Client: One loop of my target, a lipoyl-binding domain-containing protein from Bacteroidota, carries a phenylalanine, a large aromatic side chain that a binder might rest against.

The target: MEGNSTQAFKTIIIDNIKYKTTLTKKFMARKVYEPVDYNKVYSFIPGTIRKIFVKEGDRVKQGTNLLELEAMKMVNNIAAPIDGVVDRINVKTGDLVAKSFLLIELK

My starting nanobody: QVQLVESGGGLVQAGGSLRLSCVVSGSISSINAMGWYRQAPGKQRELVAAINSSGNTNYVDSVKGRFTISKDNAKKTVYLQMNSLKPEDTADYFCNLYSEDEGLLDVWGQGTQVTVSS

Predicted structure:
Amino acid sequence: MEGNSTQAFKTIIIDNIKYKTTLTKKFMARKVYEPVDYNKVYSFIPGTIRKIFVKEGDRVKQGTNLLELEAMKMVNNIAAPIDGVVDRINVKTGDLVAKSFLLIELK
Amino acid sequence: QVQLVESGGGLVQAGGSLRLSCVVSGSISSINAMGWYRQAPGKQRELVAAINSSGNTNYVDSVKGRFTISKDNAKKTVYLQMNSLKPEDTADYFCNLYSEDEGLLDVWGQGTQVTVSS
Repeated sequence: MEGNSTQAFKTIIIDNIKYKTTLTKKFMARKVYEPVDYNKVYSFIPGTIRKIFVKEGDRVKQGTNLLELEAMKMVNNIAAPIDGVVDRINVKTGDLVAKSFLLIELK
Repeated sequence: QVQLVESGGGLVQAGGSLRLSCVVSGSISSINAMGWYRQAPGKQRELVAAINSSGNTNYVDSVKGRFTISKDNAKKTVYLQMNSLKPEDTADYFCNLYSEDEGLLDVWGQGTQVTVSS
């Protein structure tokens, strides 16, 4: 599953594109080659923050739902990738965020 | 439809500064969430800086304190002020817009090249 916007269709697939001209070189093919800081929880798609289930200071386990991100009319649960303590929440309910926006930091 | 036009890239000596601009053209009522991304040769595209609809910003660690993202809603423009540039900042820089106007847009610009010589 690579893109989820309609542009696929105009592009590239689009992804978005393309293409084509939005220049979206959606090389979503791999990202296993770069270090991953699992204490930083990012949006994997752009969207709207629908609910936040945690507060700063909460202890969480891997898999704990942290927040809901709505994209394309679909709600996605964003879960803790590791055990930790919520260090900082960088968003509020109702915020629109770009792809890869840092949502929550664990420690 | 909606297009993003980046400008401000170029060749600069290490330690120098550049200001990138991304102008949104087309029919959109507001700038909601925008970000700057970069891709160096042989590397995957990474987020550099983003600004959400509340105006909150975040940055990749390697640019914190050196780069500043800002927006001007009236001009439909987002900026990236890049100070204290390093050779490792050399990359194509791309602007991205996410908006819920007219069916949830996810739009990318063509990119502008930044080259920092040592």

Consultant: Every structure and binding verdict here comes from computation, with no measurement behind it. Numbering runs sequentially along each chain, rather than by an antibody scheme. The starting nanobody has no reliable modelled position on the target.

Client: What does A50V/L104N do to its affinity?

Consultant: Lowers it, by prediction. CDR2 gains a branched side chain and CDR3 trades a greasy one for an amide. Neither version docks convincingly, so contacts offer no explanation.

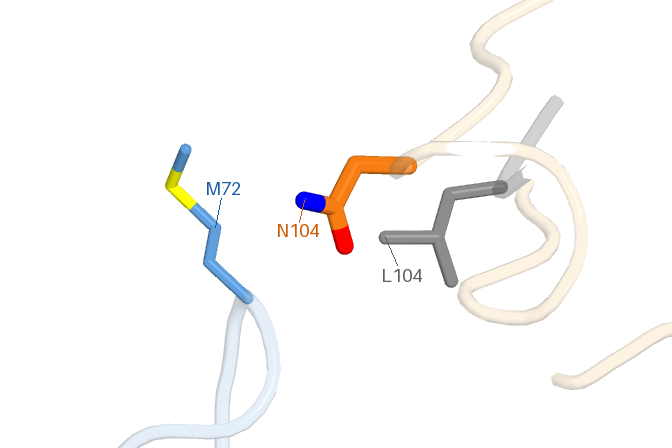
L104N near target Met72, with the old side chain gray, the new one orange and target residues blue. Dashes in these pictures mark polar contacts in a single prediction; the text follows the consensus of the predictions, so the two can differ.

Client: Does S54Y reduce the starting binder's hold?

Consultant: Yes, the predicted hold is reduced. A large aromatic replaces a small CDR2 serine, but the placement remains too uncertain to say why that hurts.

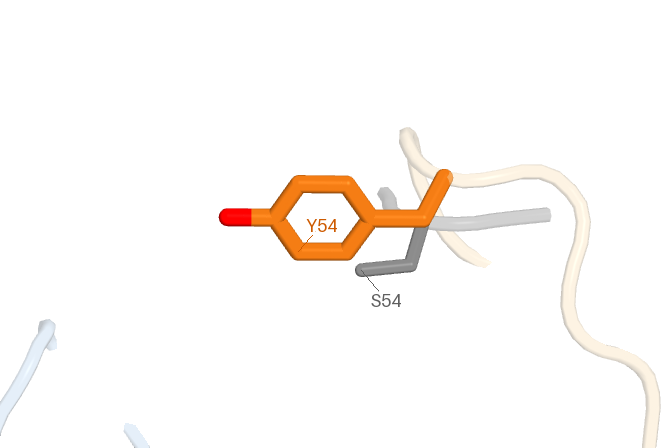
S54Y, with no target residue close enough to draw.

Client: Characterise the outcome of M34S/E100W/D106E.

Consultant: Impaired binding is predicted. This shrinks a CDR1 residue and enlarges two in CDR3, again without a credible complex. The starting sequence stays our reference.

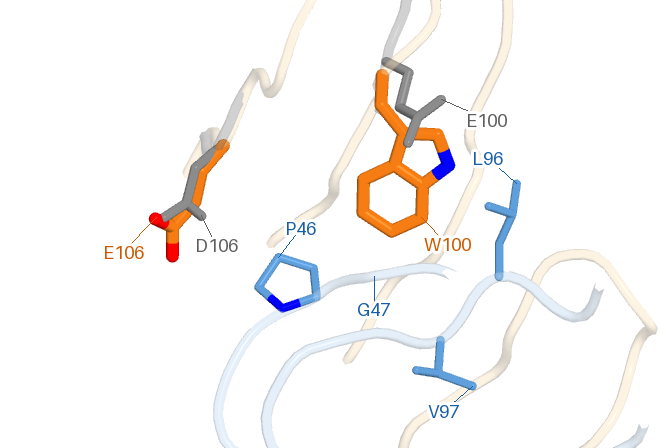
E100W and D106E with target Pro46, Gly47, Leu96 and Val97.

Client: What happens with D106E alone?

Consultant: Predicted affinity rises, making this the best design so far. A defined complex appears, with the binder's Glu106 against target Pro46. Glutamate keeps aspartate's charge and adds a methylene, so the extra reach may help CDR3 meet the proline ring.

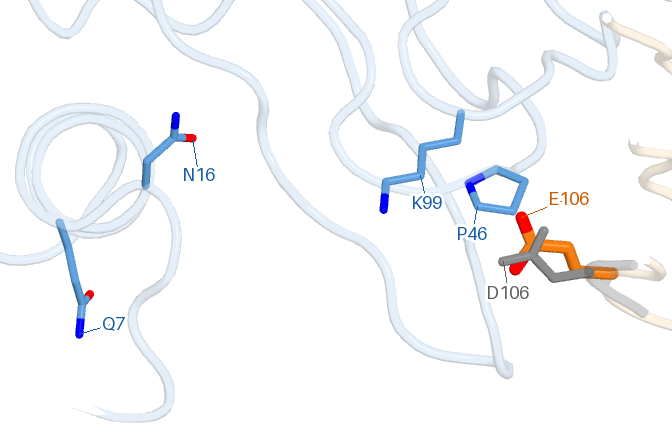
D106E with target Gln7, Asn16, Pro46 and Lys99.

Client: Would you expect adding N52L to loosen the hold?

Consultant: Yes, it loosens in the model. Asn52 in CDR2 hydrogen-bonds to target Asp95 and lies against Val97 and Phe101. Leucine cannot make that bond, and in this background the docking becomes unreliable.

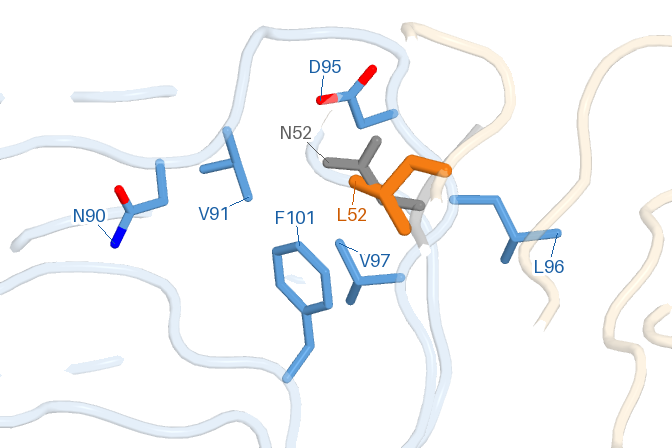
N52L with target Asp95, Val97 and Phe101.

Client: What does N52L/S99F/L104I do to affinity?

Consultant: Lowers it sharply, by prediction, leaving no dependable complex. Besides the change at 52, a bulky ring replaces the binder's Ser99, which only grazes target Leu96. Its Leu104 has no consistent contact to lose. The extra damage could come from either CDR3 mutation.

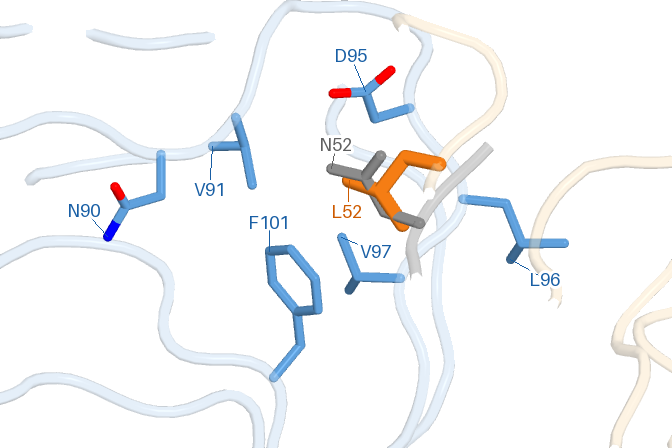
N52L with target Asp95, Leu96, Val97 and Phe101.

Client: Does S54R/S99F reduce the hold?

Consultant: Yes, the computed hold is weaker and the placement uncertain. The binder gives up Ser54's hydrogen bond to target Asp95. Both designs carrying Phe99 fare poorly, though it never appears alone.

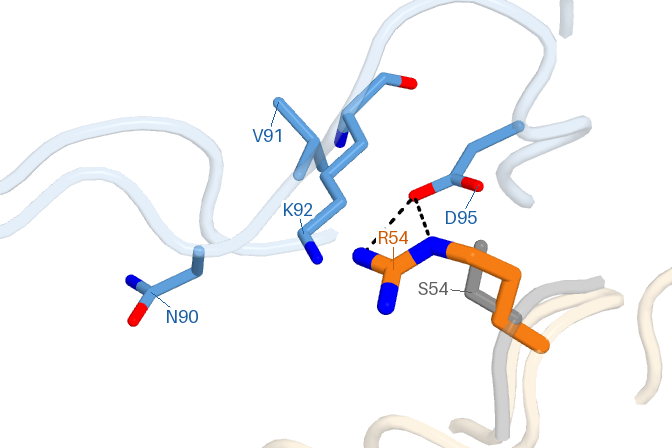
S54R with target Lys92 and Asp95.

Client: Characterise the outcome of N52L/Y98S.

Consultant: Improved binding is predicted, and it becomes the best design so far. The binder's Leu52 rests on target Asp95, Val97 and Phe101. In CDR3, Tyr98 covers target Pro46, Gly47 and Leu96, whereas serine meets only Pro46. Binder Ser53 loses its hydrogen bonding and packing with Leu96, while Asn58 gains a bond to the backbone of target Leu102.

Since N52L alone does worse, removing the tyrosine perhaps lets the binder settle differently, in a way that suits leucine. Y98S is not tried separately.

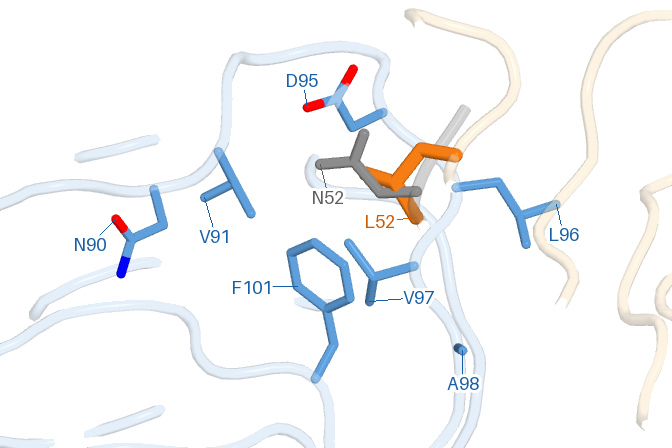
N52L with target Asp95, Val97, Ala98 and Phe101.

Client: What happens when I31L/S54R/E102G is introduced?

Consultant: Predicted affinity rises, and all three carry forward into the best design so far. In CDR1, Leu31 sits against target Leu96, which isoleucine only brushes. Ser54 by now scarcely reaches target Asp95, but arginine forms a salt bridge with it and lies along Lys92, despite their like charges. Binder position 102 makes no lasting contact either way. The new contacts plausibly help, though the credit cannot be divided.

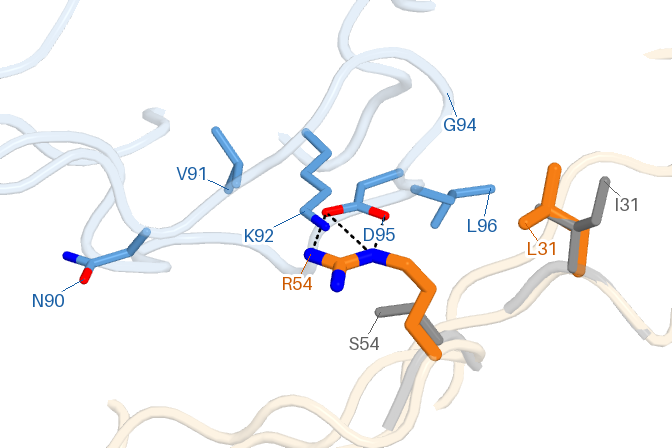
S54R and I31L with target Lys92, Asp95 and Leu96.

Client: Would you expect L52E/R54K/E100Y to loosen the hold?

Consultant: Yes, greatly; the prediction no longer settles on a complex. Glu52 would bring negative charge beside target Asp95 and the nonpolar Val97 and Phe101. Lysine keeps the charge at 54 with less reach, and tyrosine replaces Glu100, which hydrogen-bonds to target Thr48 and touches Leu96. Any of these could contribute.

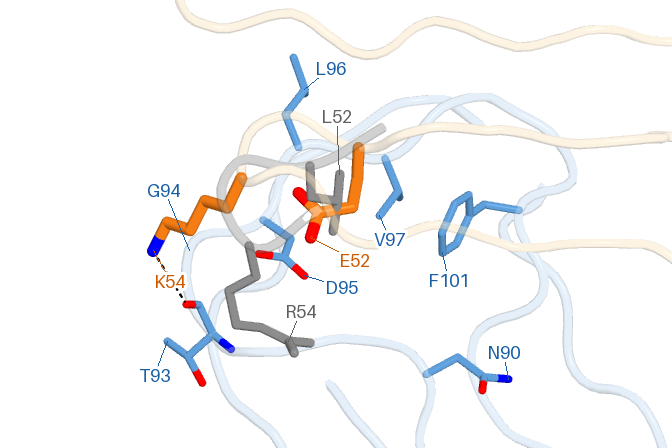
L52E and R54K with target Asp95, Val97 and Phe101.

Client: What does L52F/E100R/L104M do to affinity?

Consultant: Lowers it a great deal in the model, with no trustworthy docking. Phenylalanine may be too big for Leu52's place by target Val97 and Phe101. Arginine also reverses the charge at binder position 100, and methionine replaces Leu104, which now contacts target Pro46, so the cause is unresolved.

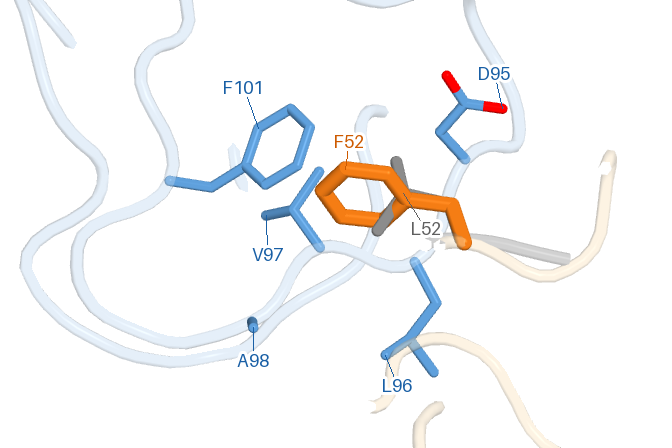
L52F with target Asp95, Val97 and Phe101.

Client: Does L31W/E100H/E106L reduce the hold?

Consultant: Yes, the predicted hold is much reduced, and the binder has no clear position. Rings replace Leu31 and Glu100, both neighbours of target Leu96, and the glutamate against Pro46 goes too. Crowding and lost charge are both possible reasons.

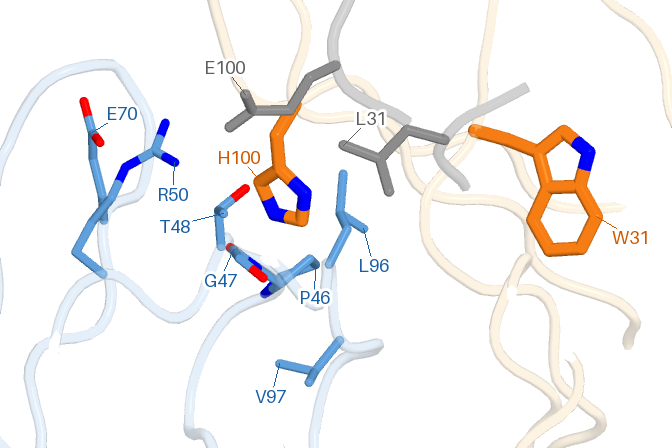
E100H and L31W with target Pro46, Thr48 and Leu96.

Client: Characterise the outcome of N32S.

Consultant: Impaired binding is predicted. Both side chains only skim target Leu96, but the binder's neighbouring Leu31 loses its packing there. Asn32 may help shape CDR1, so even a marginal contact residue can matter.

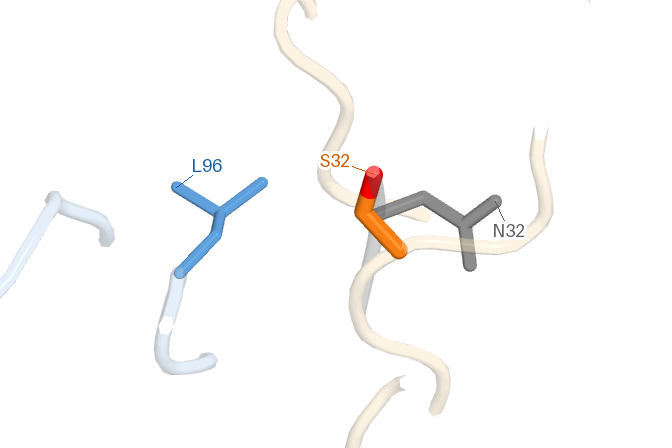
N32S with target Leu96.

Client: What happens when E106Q is introduced?

Consultant: Predicted affinity falls steeply, and the complex becomes doubtful. Glutamine is almost the same size as glutamate but neutral. With the shorter aspartate also doing worse, this position seems to need both length and charge. Packing on target Pro46 does not explain why charge should matter.

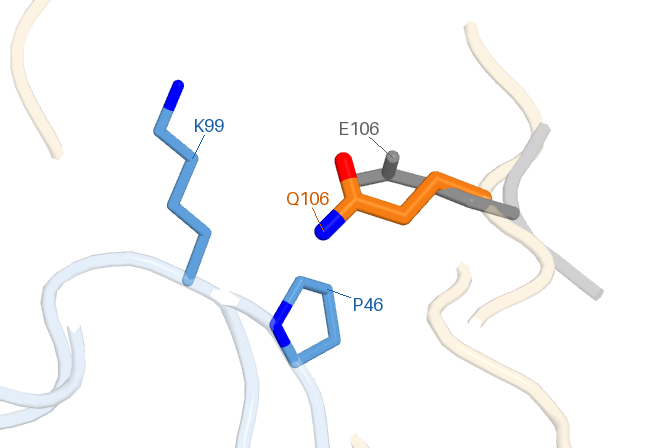
E106Q with target Pro46 and Lys99.

Client: Would you expect L31Y/N58V/E106V to loosen the hold?

Consultant: Yes, considerably, with no secure placement predicted. Valine lacks the amide of CDR2's Asn58, which bonds to the backbone of target Leu102 while lying against it and Phe101. Tyrosine adds bulk by Leu96, and removing the binder's Glu106 might alone account for the drop.

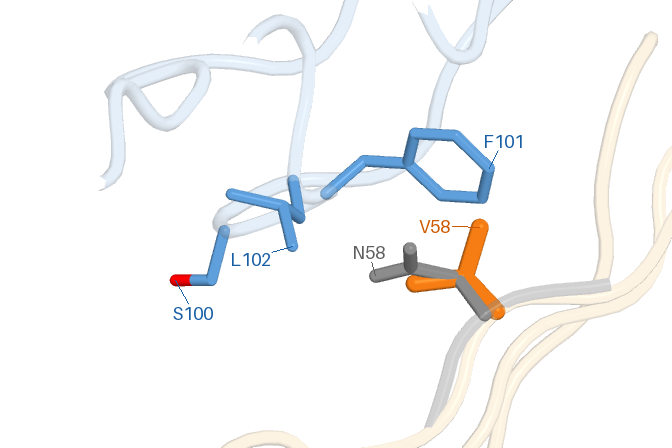
N58V with target Ser100, Phe101 and Leu102.

Client: What does E100I do to affinity?

Consultant: Nothing meaningful; predicted affinity holds steady, so we keep glutamate. Isoleucine loses the hydrogen bond to target Thr48 but still packs against Leu96. Elsewhere, binder Tyr37 gains packing on target Lys99 and binder Ala33 loses it on Leu96. The Thr48 bond appears dispensable, or its loss is offset.

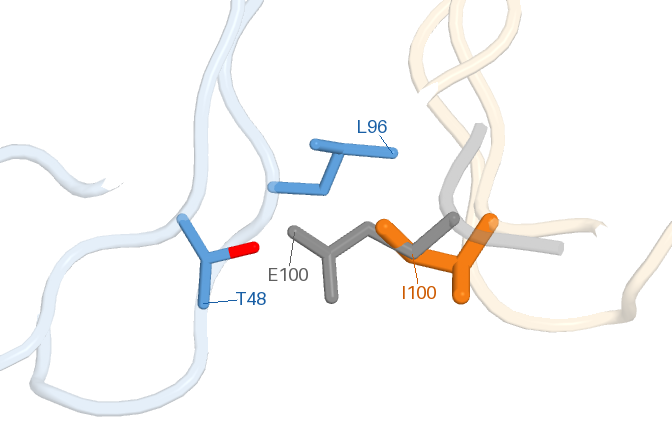
E100I with target Thr48 and Leu96.

Client: Does L52H reduce the hold?

Consultant: Yes, the modelled hold is far weaker, without a believable complex. A flat, polar ring replaces the leucine lying on target Asp95, Val97 and Phe101. Since asparagine serves here earlier, polarity alone is an unlikely explanation; the ring's shape may fit badly.

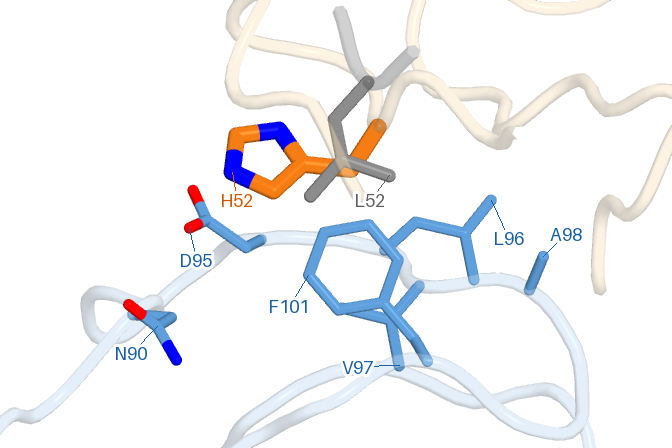
L52H with target Asp95, Val97 and Phe101.

Client: Characterise the outcome of A50W/N58F/E106V.

Consultant: Severely impaired binding is predicted, with no firm docking. The binder's Ala50 and Asn58 already touch target Phe101, so two large rings may crowd it. The bond to Leu102's backbone and the binder's Glu106 also disappear, which prevents singling out a cause.

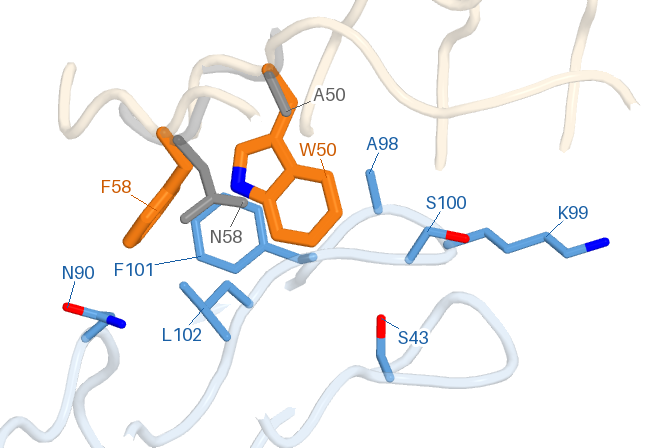
N58F and A50W with target Ser100, Phe101 and Leu102.

Client: What happens when A33V/N58K is introduced?

Consultant: Predicted affinity falls heavily, and the placement is again unreliable. Ala33 in CDR1 nestles against target Leu96, Val97 and Ala98, where valine may not fit. Lysine swaps Asn58's amide for a long, charged chain beside the nonpolar Phe101 and Leu102. Either could be responsible.

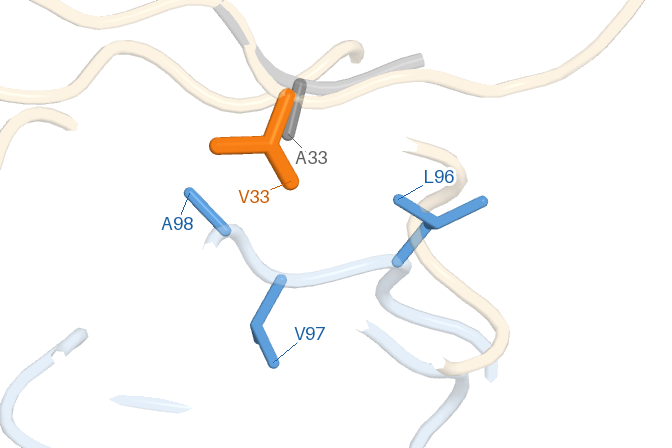
A33V with target Leu96, Val97 and Ala98.

Client: Which design comes out best overall?

Consultant: The one carrying I31L/N52L/S54R/Y98S/E102G/D106E. It is predicted to bind far better than the start, although confidence in its interface is only moderate.

Its sequence: QVQLVESGGGLVQAGGSLRLSCVVSGSISSLNAMGWYRQAPGKQRELVAAILSRGNTNYVDSVKGRFTISKDNAKKTVYLQMNSLKPEDTADYFCNLSSEDGGLLEVWGQGTQVTVSS

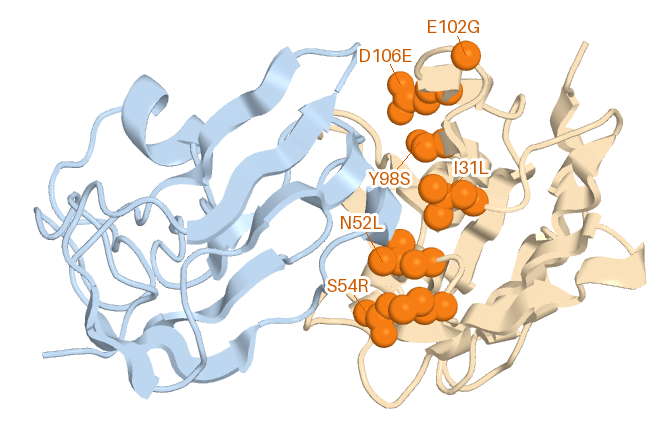
The whole final complex, target pale blue and binder pale orange, with side chains that differ from the start as orange spheres.

Client: So what does this target want from a binder?

Consultant: The predictions favor small or medium nonpolar side chains over the target's Leu96, Val97, Ala98 and Phe101: the binder's Leu31, Ala33, Ala50 and Leu52, the last paired with a small Ser98. Asn32 seems to support that arrangement.

Around this patch they favor polar partners: binder Arg54 for target Asp95, and Asn58 for the backbone of Leu102. Binder Asn56 and framework Tyr37 bond to the backbones of target Asn90 and Lys99, and framework Asp61 forms a salt bridge with Lys40, though none of these is varied. At target Pro46, the binder's Ser98, Leu104 and Glu106 make contact, and single mutations clearly favor glutamate at 106. Binder position 100 accepts glutamate or isoleucine against Leu96.

The predictions argue against shortening or neutralising Glu106, histidine at 52 and serine at 32. Designs with aromatic rings at binder positions 31, 50, 52, 58, 99 or 100, or without Asn58, also fare poorly, but that evidence comes mostly from combined mutations and is less certain.